# Designing a minibinder for a UPF0158 family protein

The target is a UPF0158 family protein from the Terrabacteria group.

Target sequence: MERKYKLIKLLEGLEMVSTDNNIYMHKETLAFVMITDENISTYENYASGELNDLLDWEKEFMKEIDDVLNRHEDDYIRLPDSYFLHDHKIMENFIYTLSEHLRDEFLSAIFKKGAFRRFQDLLIKYHLRDEFFEYKRKIYLEKLADWCSMQGIDYE

Starting binder: MPRKITFSELTEEQRDELYEALRDSPYGPGYQSAKEILEERGYDASKSSTNAFLQYFDYKLDKEQ

All structures here are computed, and the effect of each substitution is inferred from those predictions rather than measured.

## Helix 3 and the target's M34

Might Q55→W, in binder helix 3, be expected to weaken binding?

Result: Yes, far poorer binding is expected. The binder's Q55 hydrogen-bonds to the target's M34 backbone and N39 while resting against M34 and F61. With tryptophan, no reliable bound arrangement emerges, perhaps because the bulky ring cannot fit a site suited to a slender amide. The starting binder remains the baseline.

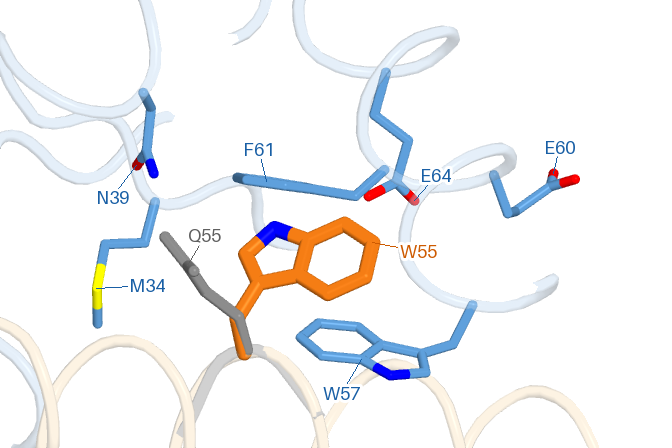
Q55→W, overlaid on the baseline pose near target M34, N39 and F61, with the old side chain gray, the new one orange and target residues blue. Throughout, dashed lines are the polar contacts of just the one model drawn; the text goes by what most predictions agree on, which may be fewer bonds.

What is the likely effect of D58→M, one turn further along?

Result: Likely a large gain in binding. The aspartate only grazes the target's F32, whereas methionine lies against target M16, F32, V33 and M34. A flexible, nonpolar chain probably suits this greasy patch much better than a short, charged one. This design becomes the baseline.

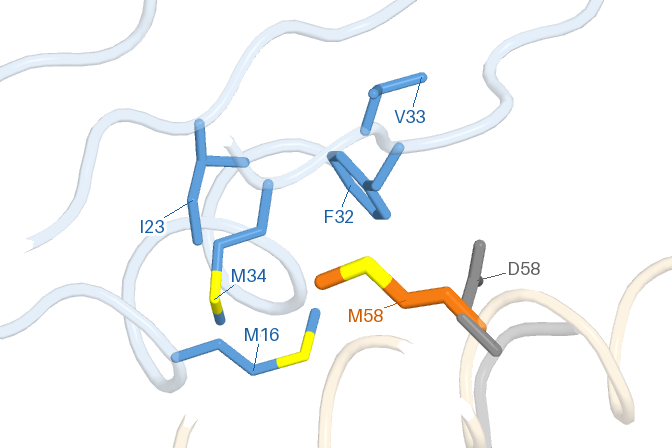
D58→M with target M16, I23, F32, V33 and M34.

## Helix 2, the Y27 loop and other sites

Is Q32→N, in binder helix 2, a gain or a loss for binding?

Result: Seemingly a loss. Glutamine brushes the target's Q120, while the shorter asparagine settles against target F116. These contacts do not explain the predicted decline. The baseline keeps Q32.

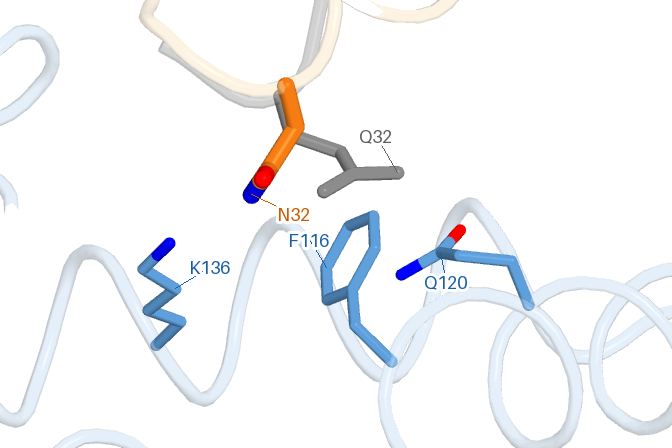
Q32→N with target F116, Q120 and K136.

Is binding preserved, improved or reduced by Y27→F in a binder loop, with S48→R and Y59→M in helix 3?

Result: Greatly reduced, the prediction says. The binder's Y27 lies against target R129, D130 and F133 and hydrogen-bonds to D130; phenylalanine retains only R129. Binder R48 gives up serine's hydrogen bond to target E38, although M59 adds target F61 and E64 to tyrosine's W57 and E60.

Elsewhere, binder M58 and D62 gain contacts, but Y31 loses target E15 and S18, and N51 loses its bond to target N21. No single substitution can be blamed, and none is kept.

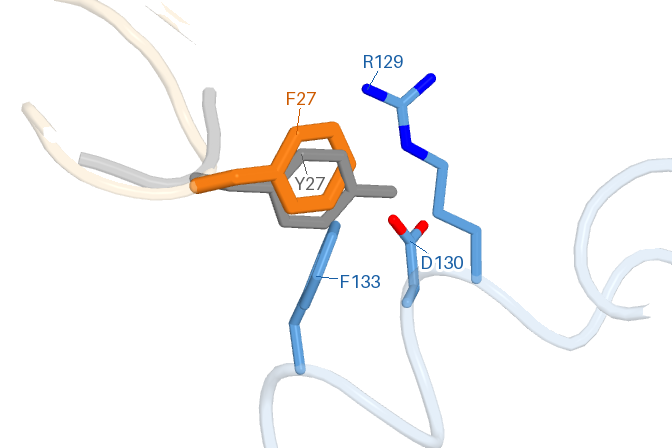
Y27→F with target R129, D130 and F133.

Might F7→T and Y27→N in the binder's loops, with R15→L in helix 1, weaken binding?

Result: No; binding should be similar. Binder T7 loses phenylalanine's contact with target W57, while L15 rests on that ring, which arginine only skimmed. Binder N27 retains just target F133. The hydrogen bond to target D130 therefore seems dispensable here, though the leucine may be compensating. The baseline is unchanged.

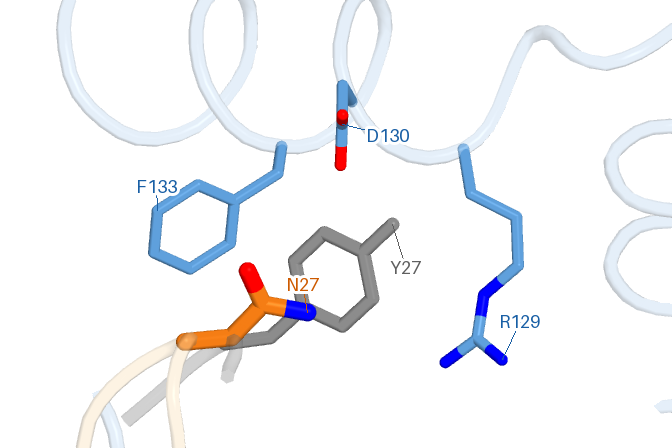
Y27→N with target R129, D130 and F133.

What is the likely effect of Y27→W together with E36→R in helix 2 and Y56→L in helix 3?

Result: Likely a large loss in binding. Binder W27 shifts to target Q120, L123 and I124, retaining R129. Reversing the charge at binder position 36 trades a salt bridge with target R129 for probable repulsion near R117, and binder L56 leaves target W57.

Despite new contacts elsewhere, the binder also loses the bonds from Y31 to target E15, K47 to target D20 and N51 to target N21. The damage may be shared, and the baseline stands.

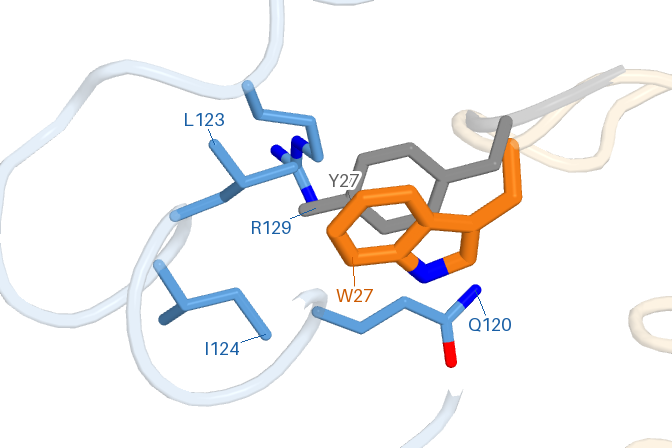
Y27→W, with the old binder overlaid on the new pose, beside target Q120, L123, I124 and R129.

## Helix 3 beside the target's D20 and W57

Would you call K47→E, in binder helix 3, a gain or a loss?

Result: Seemingly neither; predicted binding hardly changes. Lysine forms a salt bridge with the target's D20. Glutamate puts a like charge beside D20 but hydrogen-bonds to target S18 and the backbone of T19 and D20, which plausibly offsets the cost. The baseline keeps K47.

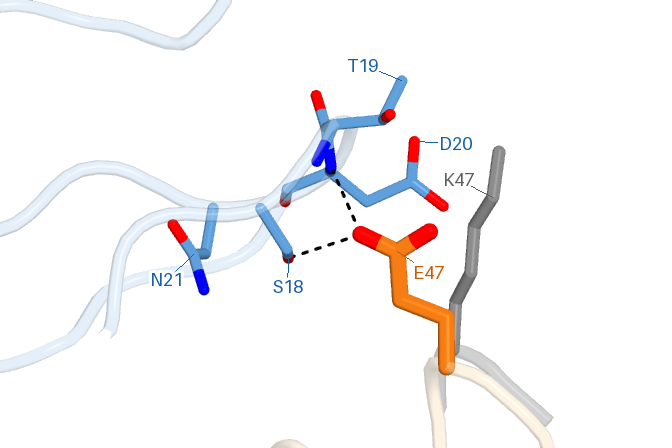
K47→E with target S18, T19, D20 and N21.

Does A52→T, in the same helix, preserve, improve or reduce binding?

Result: Predicted binding improves. Alanine scarcely reaches the target's W57, while threonine sits against it. The larger, branched side chain probably fills spare room beside the ring. This design becomes the baseline, carrying T52 and M58.

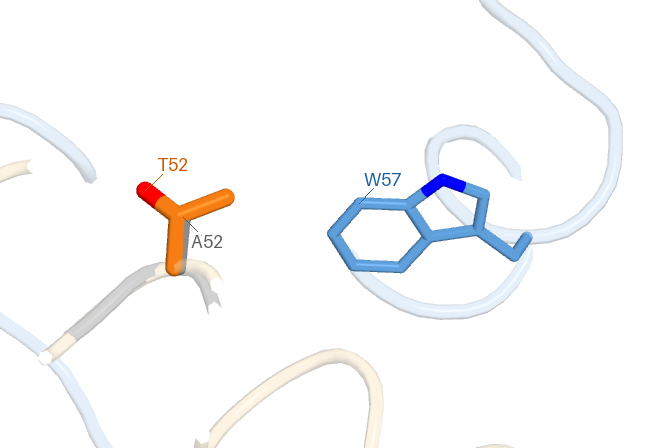
A52→T with target W57.

## Helix 2 and the preceding loop

Should we expect poorer binding from E39→D, in binder helix 2?

Result: No; binding should be about the same. Glutamate pairs with the target's R117, whereas aspartate, one carbon shorter, makes no lasting contact. That salt bridge apparently contributes little. The baseline retains E39.

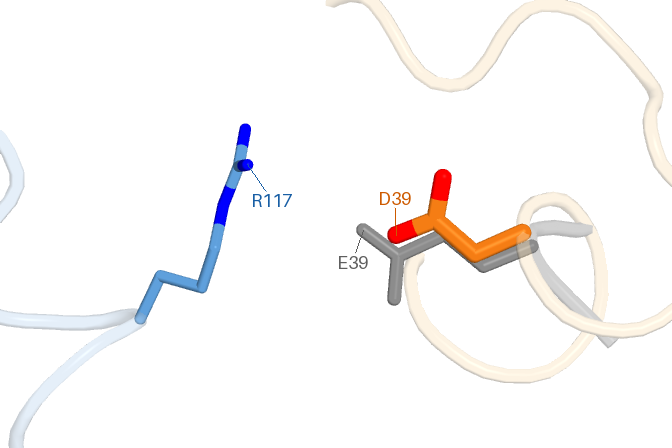
E39→D with target R117.

What is E36→L, one turn earlier, likely to do?

Result: It likely weakens binding. Glutamate's salt bridge with target R129 gives way to glancing leucine contacts with Q120 and R129, although binder K47 gains packing against target D20. This site seems to favor an acid, consistent with the earlier design containing E36→R. E36 stays.

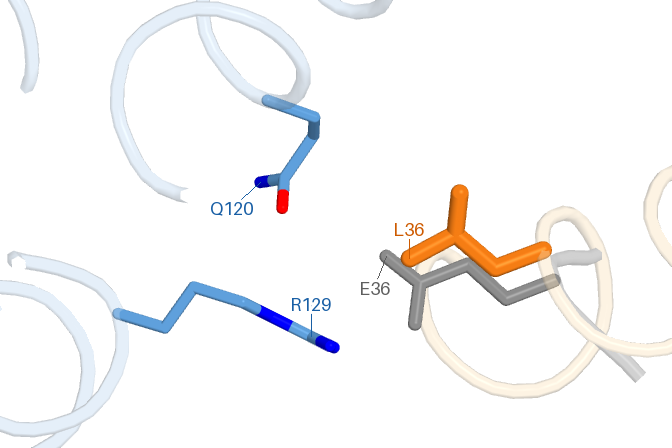
E36→L with target Q120 and R129.

Is P29→W, in the binder loop before helix 2, a gain or a loss?

Result: A predicted loss. Proline lightly touches the target's M16, and tryptophan lies against target E12 instead. The contacts offer no clear cause, though proline's rigidity may help shape the loop. The baseline keeps P29.

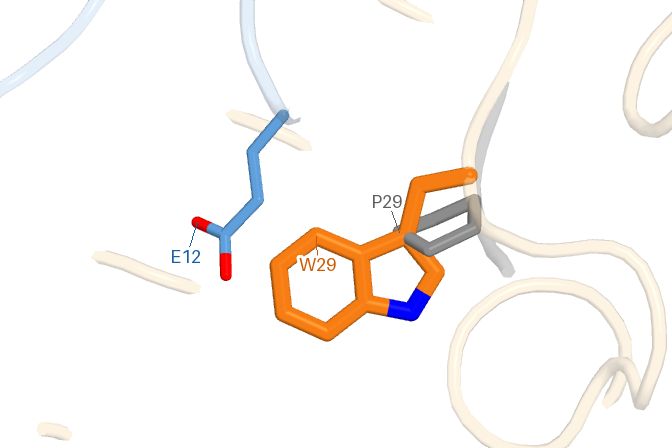
P29→W with target E12.

## Along helix 3 and other sites

Is binding preserved, improved or reduced by E39→P in helix 2, with S48→P and N51→E in helix 3?

Result: It is predicted to fall sharply, and the binder cannot be placed with confidence. In the baseline, binder E39 pairs with target R117, S48 grazes target E38, and N51 hydrogen-bonds to target N21 while touching M34 and T36. Prolines can disrupt helices, and glutamate brings charge near the target's acidic D20, but these possibilities cannot be separated. None of the substitutions is kept.

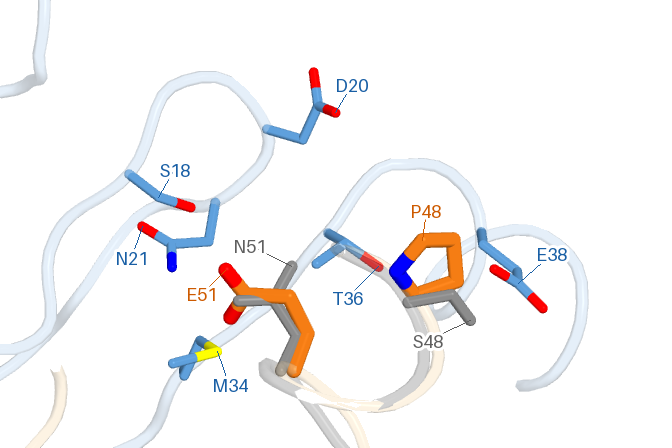
N51→E and S48→P, overlaid on the baseline pose near target D20, N21, M34, T36 and E38.

Might N51→F, L54→V and Y56→E, all in binder helix 3, weaken binding?

Result: Yes, much poorer binding is expected. Binder F51 touches target S18, N21, M34 and T36 but cannot make asparagine's hydrogen bond. The smaller V54 keeps target M34 and loses M16, E56 leaves target W57, and binder Y59 loses target E60. Thinner nonpolar packing and the missing bond may both contribute. The baseline stands.

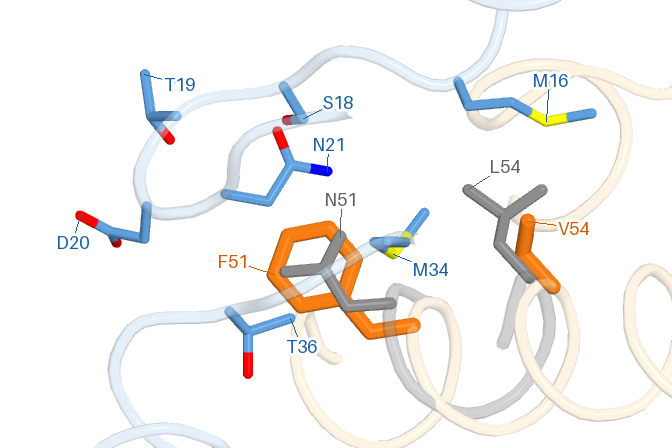
N51→F and L54→V with target M16, S18, N21, M34 and T36.

What is the likely effect of Y56→L alone?

Result: Likely a loss in binding. Leucine still touches the target's W57, but binder M58 loses target V33, while K47 gains packing on target D20. Tyrosine's flat ring may seat the helix better against the tryptophan, which also fits the earlier designs that replaced it. Y56 stays.

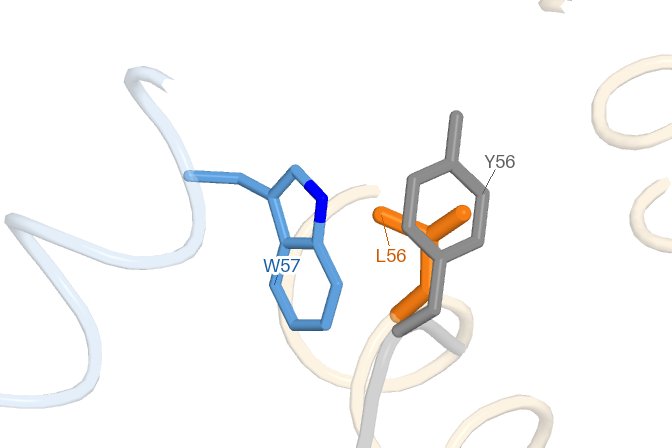
Y56→L with target W57.

Taken together, are I5→K and P26→K in the binder's loops and D62→K in helix 3 a gain or a loss?

Result: Seemingly a gain in binding. Binder position 5 has no lasting target contact before or after, but K26 forms a salt bridge with target D130, where proline offered nothing. Binder K62 replaces a like-charge encounter with target E64 by a salt bridge, touches target A31 and hydrogen-bonds to the F32 backbone. Better charge matching is a plausible cause, though no substitution is tested alone. All three enter the baseline.

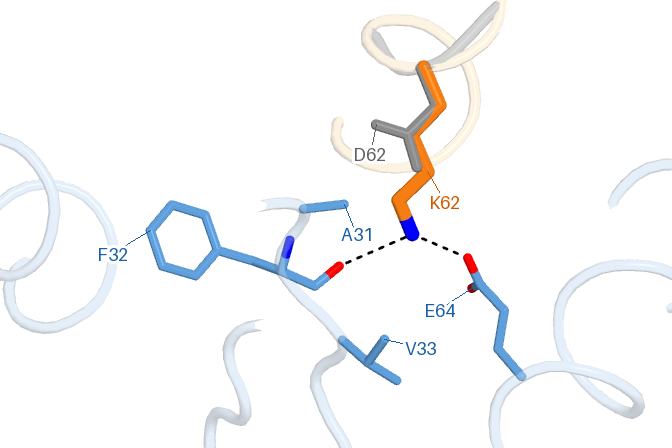
D62→K with target A31, F32, V33 and E64.

Is binding preserved, improved or reduced by Y27→M in the loop, Y31→F in helix 2 and Q55→D in helix 3?

Result: Greatly reduced in the prediction, which finds no dependable pose. In the baseline, binder Y27 hydrogen-bonds to target D130, Y31 makes a backbone bond with target E15 and touches M16 and S18, and Q55 bonds to target M34 and N39. Aspartate is shorter than glutamine and cannot donate a hydrogen bond to a backbone carbonyl. Position 55 is a suspect given Q55→W, but the other substitutions may matter too. The baseline holds.

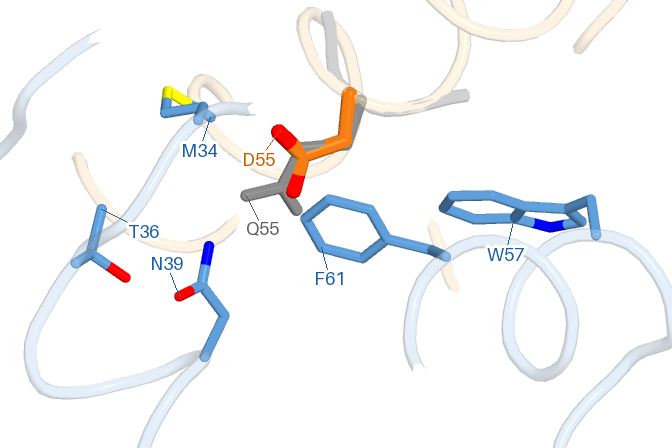
Q55→D with target M34, T36, N39, W57 and F61.

## What this target wants from a binder

The best design combines I5→K, P26→K, A52→T, D58→M and D62→K. It has a confidently modelled interface and is predicted to bind far better than the starting binder.

Final binder: MPRKKTFSELTEEQRDELYEALRDSKYGPGYQSAKEILEERGYDASKSSTNTFLQYFMYKLKKEQ

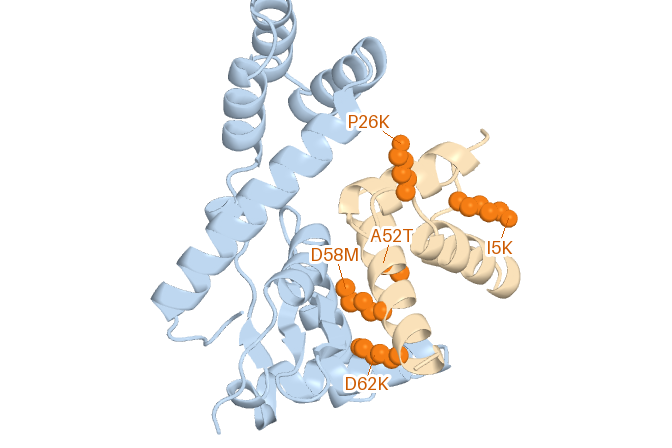
The final complex, with the target pale blue, the binder pale orange and side chains that differ from the start as orange spheres.

The predictions favor an interface carried by binder helix 3. They call for a flexible, nonpolar methionine at 58 against target M16, F32, V33 and M34, with glutamine at 55 supplying hydrogen bonds beside it. Against target W57, they prefer threonine to alanine at binder position 52, and tyrosine to leucine at 56. Binder Y31, N51, L54 and Y59 seem worth retaining, though they change only in combinations.

Charge matching is favored selectively: binder E36 opposite target R129 and, as part of a group, K26 and K62 opposite target D130 and E64. Binder positions 39 and 47 tolerate losing their salt bridges.

The predictions argue against tryptophan at binder positions 29 or 55, shortening Q32 and making position 36 nonpolar. Less certainly, they discourage prolines within the contacting helices.